The target is a DUF4288 domain-containing protein from Gammaproteobacteria, possibly a single domain of it.

Target sequence: MSNLMAVLLNGIAQLEYDRHDDLPIFHVAYLRKMDKKMDGGITLGDEKIDNPDKDQRAKFVAATLYAAMKDDNLSLSQACTTWLAENLPELKQVKFNDTEGEVEIDLVFDEDYIKQQTVNFPGIDLNK

Starting nanobody, numbered sequentially along the chain: EVQLVESGGGLVQAGGSLRLSCVASGITLGNNPVAWYRQPPGNERDWVATIKGRVKTWADSVKGRFTVSRDNAKNTLYLQMNSLEPEDTATYYCWDGLYDIWGQGTLVTVSS

Folding the sequences together gives this model.
Amino acid sequence: MSNLMAVLLNGIAQLEYDRHDDLPIFHVAYLRKMDKKMDGGITLGDEKIDNPDKDQRAKFVAATLYAAMKDDNLSLSQACTTWLAENLPELKQVKFNDTEGEVEIDLVFDEDYIKQQTVNFPGIDLNK
Amino acid sequence: EVQLVESGGGLVQAGGSLRLSCVASGITLGNNPVAWYRQPPGNERDWVATIKGRVKTWADSVKGRFTVSRDNAKNTLYLQMNSLEPEDTATYYCWDGLYDIWGQGTLVTVSS
Repeated sequence: MSNLMAVLLNGIAQLEYDRHDDLPIFHVAYLRKMDKKMDGGITLGDEKIDNPDKDQRAKFVAATLYAAMKDDNLSLSQACTTWLAENLPELKQVKFNDTEGEVEIDLVFDEDYIKQQTVNFPGIDLNK
Repeated sequence: EVQLVESGGGLVQAGGSLRLSCVASGITLGNNPVAWYRQPPGNERDWVATIKGRVKTWADSVKGRFTVSRDNAKNTLYLQMNSLEPEDTATYYCWDGLYDIWGQGTLVTVSS
């Protein structure tokens, strides 16, 4: 598998990020704008953080990604995914598991995302 | 002349697979936001999948079944369609979002 990073909601891939593709310069500029905004502080849960480090920013961006996906805000989802993948080059998967209004966010660095491929014969559905 | 040309459409049985290609000429796809759309017979054009920068996304109806990719050396956008269903029957178009240009489409027919 290539250097794919995936964003999963309850085990189902929502977005993929391919680190082998070119990254446009204007996307790099957008990442810098995201960091500049976070320089002014972020809120994680109930805690306000005035000078967030990279790990704190990653948690904030991951939470923002979850909210963006739930709101069908594709542009923000893509921006957050790009930020996570570029700032955390060893990140393999962003797993969101939500149950009854609660979400667990798991940033996975040690297990590659493997895209499943379906093989079917005519008249037989092996996917479900 | 700036042109996007789709190919690879055809008739396939349900459960089958097809790979569509979209070759660009007169422009470089490069890093442009690019997408696949489809227009089912008698319906409006629906979004299928997008590559924007390094991020790939898909419509809910095709998640897990379709894969989008780009080969910049060949200036080509691909759509790999697996586990095809009759509801996937449509004319498929590629789109370059930077220049807002469309291909002329390739017909995919999925029989039951």

Nothing here has been assayed: all structures and effects on binding are predicted by a model.

## Variant 1: G53K

Our model estimates that G53K diminishes binding. G53, in the binder's CDR2, lies just within reach of the target's D22, P24 and H27. With lysine there, no reliable bound structure emerges, so the new contacts are unknown. Glycine takes little room and permits unusual backbone angles, and this loop may need either property. The parent sequence is kept.

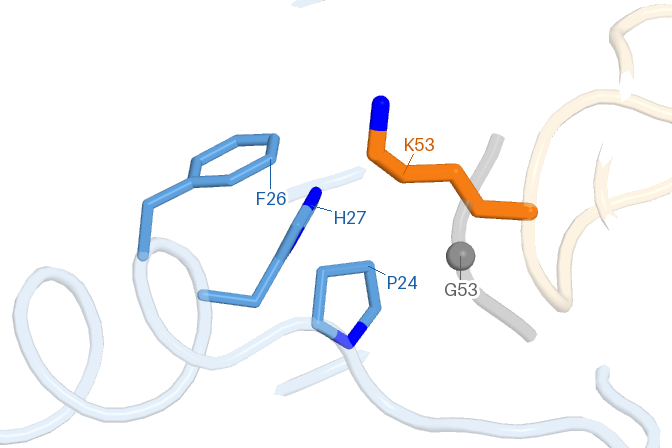
G53K near target P24, F26 and H27, with the old side chain gray, the new one orange and target residues blue. In every panel, a dashed line is a polar contact in that particular model; the discussion ignores those that don't recur across predictions.

## Variant 2: K56S

Here K56S raises predicted binding. In CDR2, K56 forms a backbone-to-backbone hydrogen bond with E16, on a target strand, and a salt bridge with target D18. Serine keeps the backbone bond and gives up the bridge. The binder also shifts, bringing its W58 against target A13.

An exposed salt bridge can be worth little, because water competes for both charges, and the new seating may more than repay its loss. K56S enters the parent sequence.

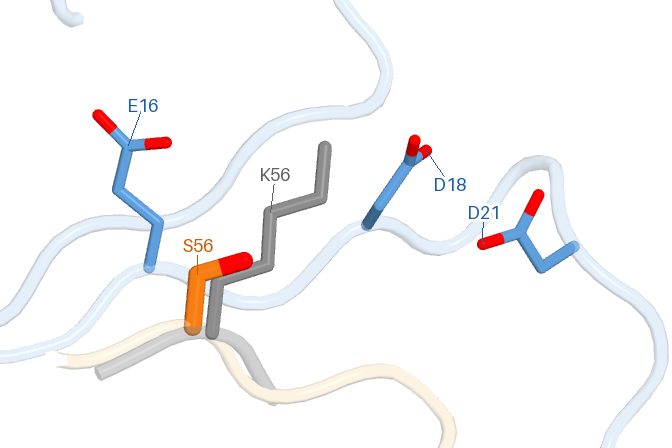
K56S beside target E16, D18 and D21.

## Variant 3: W58F

Against the parent sequence, the W58F variant loses heavily on predicted affinity. The CDR2 tryptophan lies along the target strand, covering A13, Q14, L15 and E16. Phenylalanine is still aromatic, but the model cannot place this variant with confidence. Its smaller ring probably covers too little of the strand, so W58 stays.

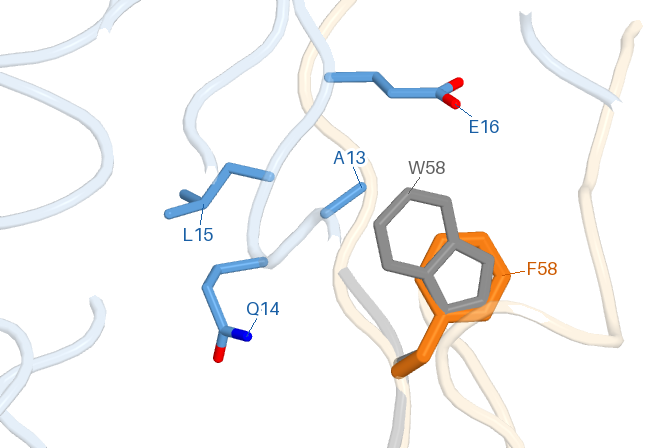
W58F, laid onto the parent's pose, with target A13, Q14, L15 and E16.

## Variant 4: K52D

The model estimates that K52D boosts binding. K52, in CDR2, rests against target F26 in the current parent. The shorter aspartate only grazes H27 and Q78, both on target helices. The binder moves again, and its R54 now presses against target D22.

A short acidic side chain could suit the neighboring histidine while letting the loop settle, though such light contacts do not establish the cause. K52D is carried forward with K56S.

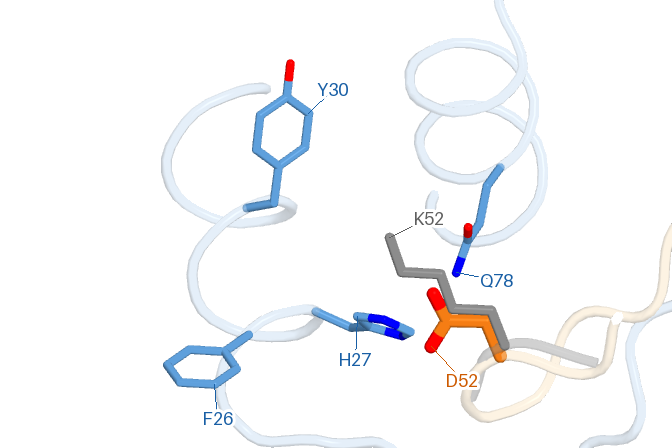
K52D among target F26, H27, Y30 and Q78.

## Variant 5: N31L

Here N31L keeps predicted binding about steady. N31, in CDR1, leans on P24 in a target loop, whereas leucine only brushes it. A hydrophobic side chain helps mainly when it buries surface, and this one appears to bury little. The parent retains N31.

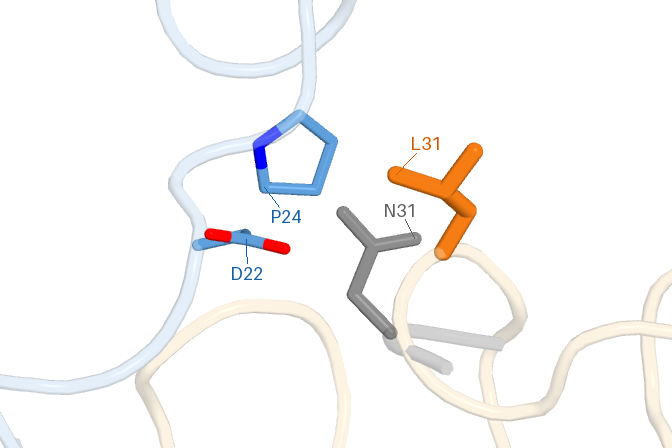
N31L near target D22 and P24.

## Variant 6: R54I

Compared with the parent sequence, the R54I variant falls far behind on predicted affinity. R54 reaches from CDR2 to the target's Y17, D18, R19, D21, D22 and L23. Its backbone pairs with that of D18, and it also makes a hydrogen bond to the D21 backbone and a salt bridge with target E86.

The isoleucine variant has no dependable docked structure. A short, branched hydrocarbon offers neither charge nor side-chain hydrogen bonds, which likely leaves this polar site unsatisfied. R54 stays.

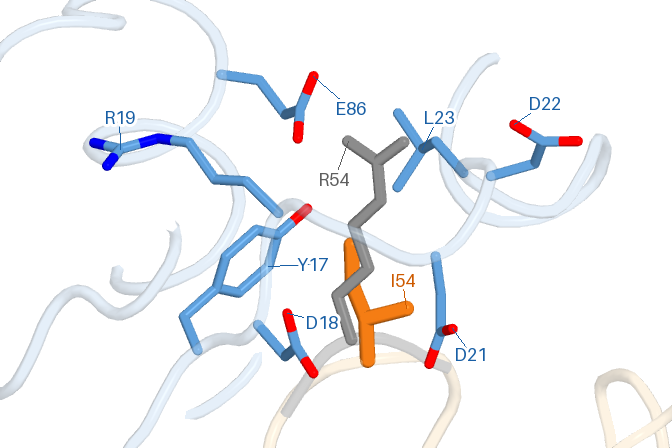
R54I with target Y17, D18, R19, D21, D22, L23 and E86.

## Variant 7: D52Y

Our model estimates that D52Y sharply diminishes binding. Where aspartate lightly touches target H27 and Q78, tyrosine sits firmly against both, so the added contact does not explain the result. Together with the gain from replacing lysine, it suggests that position 52 prefers a short side chain, a negative charge or both. D52 is retained.

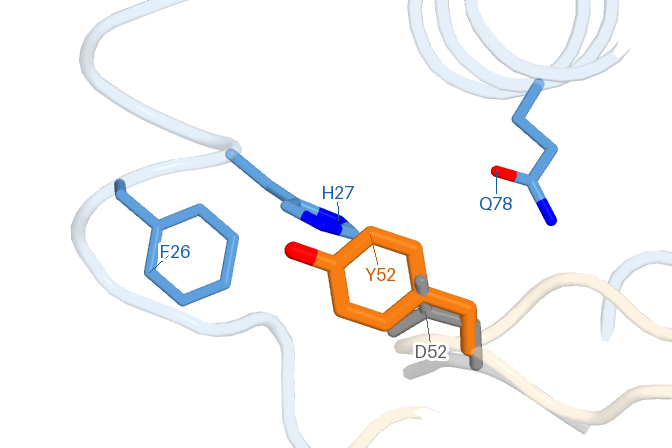
D52Y beside target F26, H27 and Q78.

## Variant 8: G53I

Here G53I lowers predicted binding by a wide margin. The glycine skims target D21, D22, P24 and H27, and with isoleucine the model finds no convincing placement. A hydrophobic residue has now lost at this position as well as a charged one, pointing to limited space or backbone strain. The parent keeps G53.

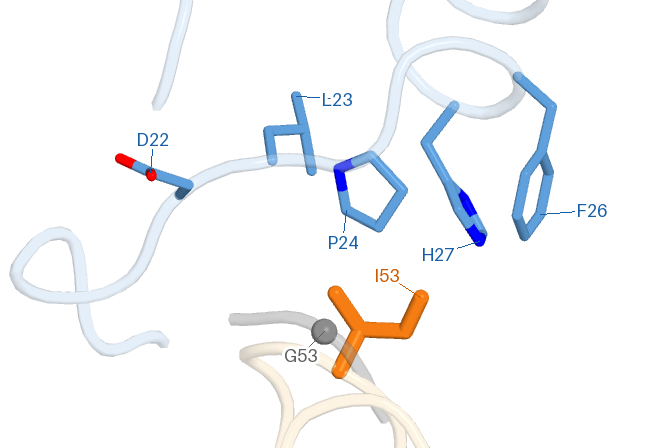
G53I near target D22, L23, P24, F26 and H27.

## Variant 9: S56Y

Against the parent sequence, the S56Y variant wins on predicted affinity. Serine contributes only the backbone hydrogen bond to target E16. Tyrosine preserves it, lays its ring against E16 and adds a hydrogen bond to target D21. Elsewhere, binder V55 loses contact with target L15, and W58 with Q14 and L15.

The gains apparently outweigh these losses. A ring can cover the hydrocarbon part of a glutamate while its hydroxyl reaches a more distant acceptor. The parent now carries D52 and Y56.

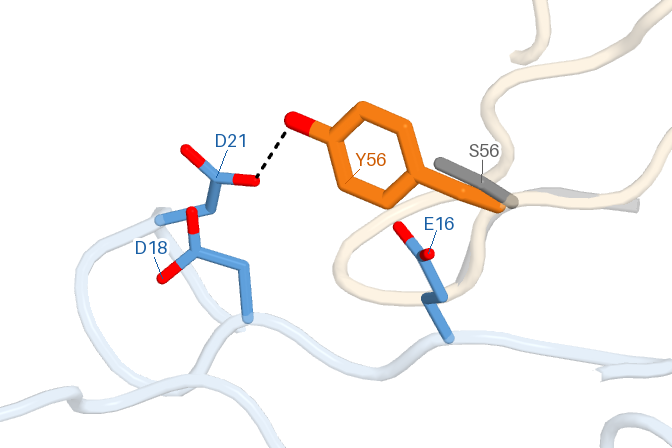
S56Y beside target E16, D18 and D21.

## Variant 10: W58F

The model estimates that W58F diminishes binding in this newer parent too. Tryptophan now rests on target A13 and E16, while phenylalanine makes only glancing contact with E16. Binder Y56 gains contact with target D18, but that does not make up the difference. The penalty is milder than before, perhaps because the interface now depends less on position 58. W58 remains.

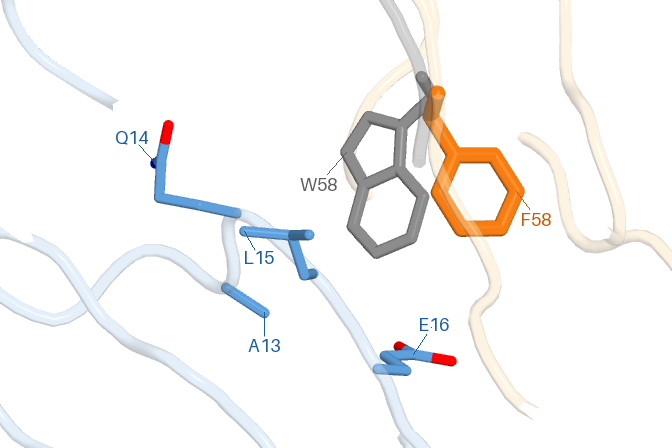
W58F along target A13, Q14, L15 and E16.

## Variant 11: G53R

Here G53R greatly lowers predicted binding. The target's acidic D21 and D22 lie close to the glycine and might seem good partners for arginine, yet the variant yields no trustworthy complex. As with lysine and isoleucine, the likely problem is fitting a large residue into this part of CDR2. G53 stays.

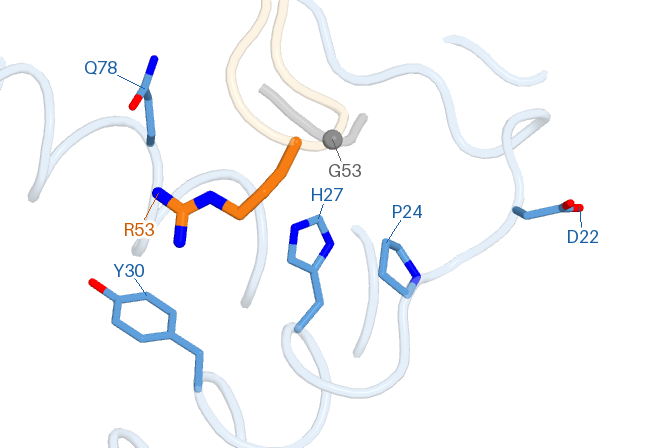
G53R among target D22, P24, H27, Y30 and Q78.

## Variant 12: W58Y

Set against the parent sequence, the W58Y variant roughly ties on predicted affinity. Tyrosine gives up tryptophan's close fit with target A13 and E16 and only brushes E16 and K115, while binder V55 regains target L15.

That recovered contact may compensate. Tyrosine also shares with tryptophan a hydrogen-bond donor that phenylalanine lacks, although no such bond is seen here. With no clear gain, the parent keeps W58.

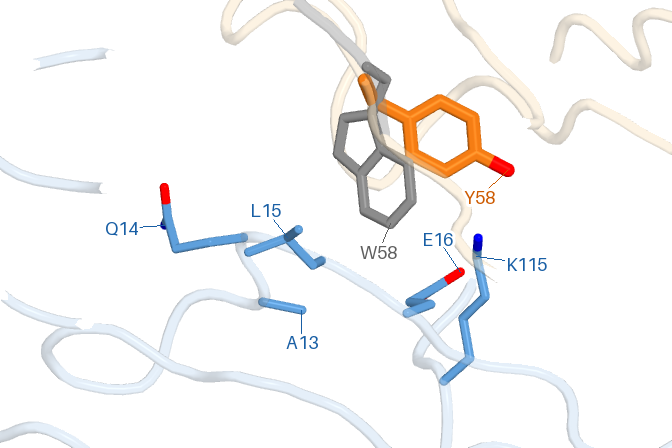
W58Y with target A13, Q14, L15, E16 and K115.

## Variant 13: Y56G

Our model estimates that Y56G severely diminishes binding. The backbone bond to target E16 survives, but the ring contact with E16 and the hydrogen bond to D21 disappear. New contacts form elsewhere: binder V55 meets target L15, T67 touches target K115, and V68 makes a backbone hydrogen bond to K115.

These evidently cannot replace the tyrosine, and glycine's flexibility may also loosen the pairing with the target strand. Y56 is retained.

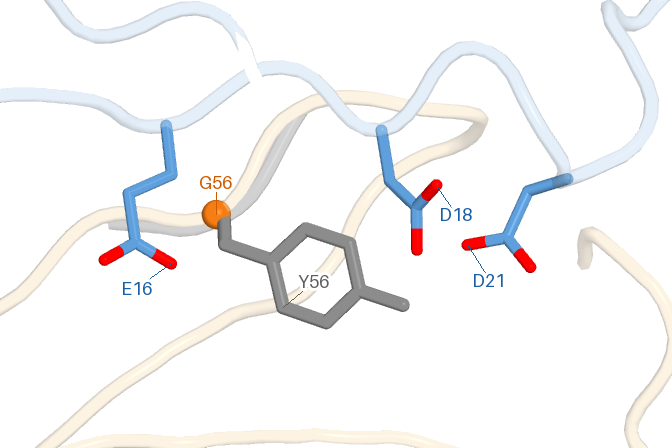
Y56G beside target E16, D18 and D21.

## Variant 14: R54K

Here R54K lowers predicted binding steeply. In this parent, R54 hydrogen-bonds to the backbones of target D18, R19 and D21 and forms its salt bridge with E86. Lysine preserves the positive charge, yet the model cannot settle on a bound arrangement.

Charge alone therefore seems insufficient. Arginine's flat guanidinium group reaches farther and donates hydrogen bonds in a geometry that neither lysine nor isoleucine can reproduce. R54 stays.

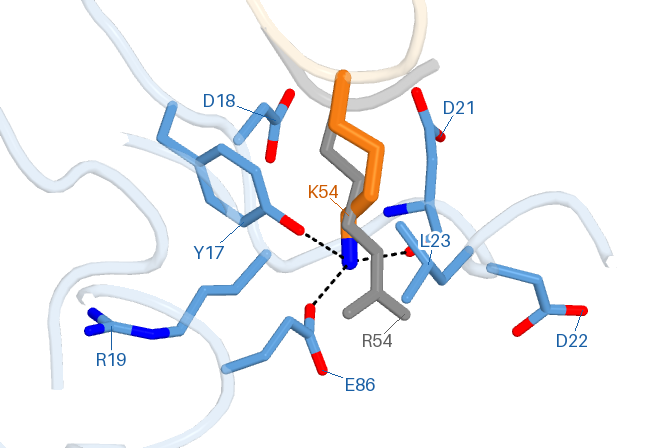
R54K with target Y17, D18, R19, D21, D22, L23 and E86.

## Variant 15: Y56K

Against the parent sequence, the Y56K variant loses on predicted affinity. Restoring the original lysine keeps the backbone bond to target E16 but removes tyrosine's contacts with E16 and D21, and the earlier salt bridge to D18 does not return. Binder W58 trades target A13 for L15. Even beside these acidic residues, a flexible positive side chain seems to offer less than the ring and its hydroxyl. The parent keeps Y56.

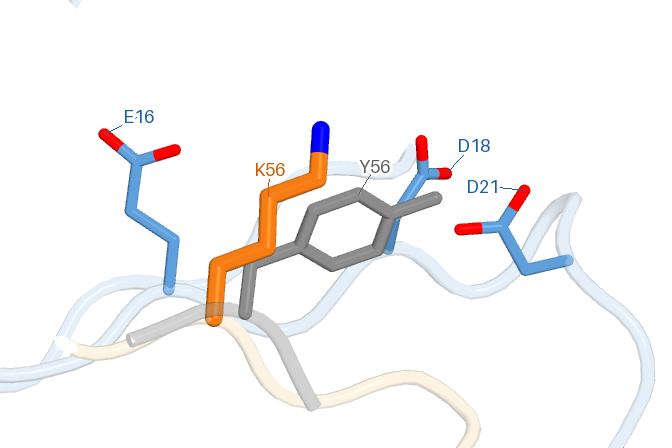
Y56K beside target E16, D18 and D21.

## Variant 16: Y56V

The model estimates that Y56V strongly diminishes binding. Valine maintains the backbone bond to target E16, and binder W58 recovers target Q14 and L15. However, valine does not cover E16 as tyrosine does, and it has no hydroxyl for D21. Every residue tried at position 56 makes the same backbone bond, so tyrosine's advantage probably comes from its side chain. Y56 remains.

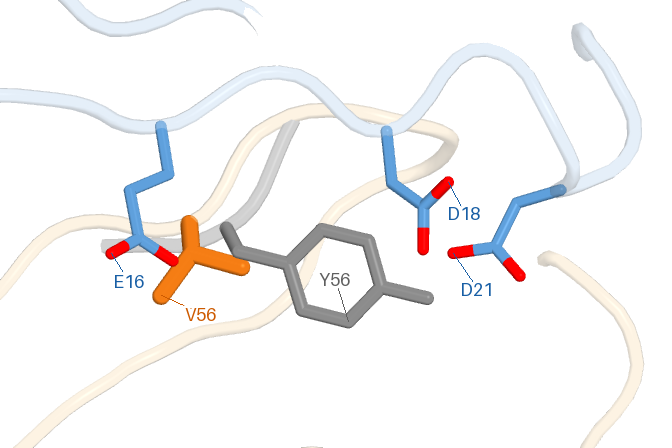
Y56V beside target E16, D18 and D21.

## What this target wants

The best design overall is K52D+K56Y, with position 56 reached by way of serine. Its predicted binding is far better than that of the starting nanobody, and its interface is modelled with confidence.

Final sequence: EVQLVESGGGLVQAGGSLRLSCVASGITLGNNPVAWYRQPPGNERDWVATIDGRVYTWADSVKGRFTVSRDNAKNTLYLQMNSLEPEDTATYYCWDGLYDIWGQGTLVTVSS

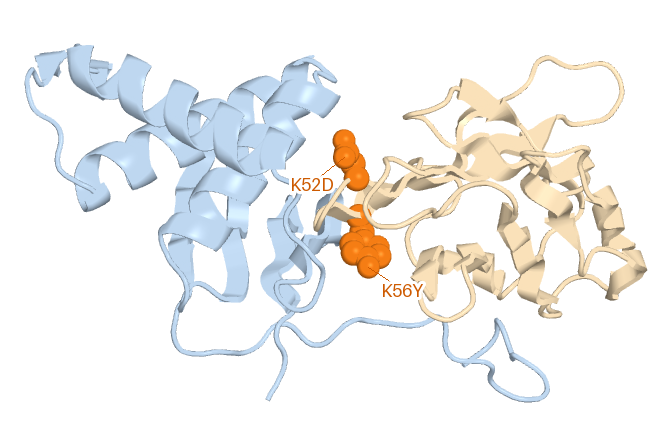
The final complex, with the target pale blue, the binder pale orange and the side chains that differ from the start as orange spheres.

The predictions favor an interface carried by CDR2, which pairs its backbone with the target strand at E16 and D18. Binder position 54 needs arginine, to engage the backbone of the adjoining target loop and the charge of E86. Position 56 does best with tyrosine, covering E16 and hydrogen-bonding to D21. Position 52 favors aspartate, which hydrogen-bonds to target H27 in the final model. Position 53 is best left as glycine, and position 58 takes tryptophan or tyrosine.

Around this core, binder N31 meets target P24 and can be exchanged for leucine with little predicted effect. Binder V55 contacts Y17 and Q78, T57 contacts L15 and L74, and framework residues W47, K63, G64 and N82 reach L74, Q14 and T118. These supporting positions were not varied, so their preferences are unknown.

The predictions argue against bulk at 52 or 53, isoleucine or even lysine at 54, trading Y56 for a small or basic residue, and phenylalanine at 58. Although the site is rich in acidic residues, adding positive charge never helps in these variants, and shape and well-placed hydrogen bonds appear to matter more.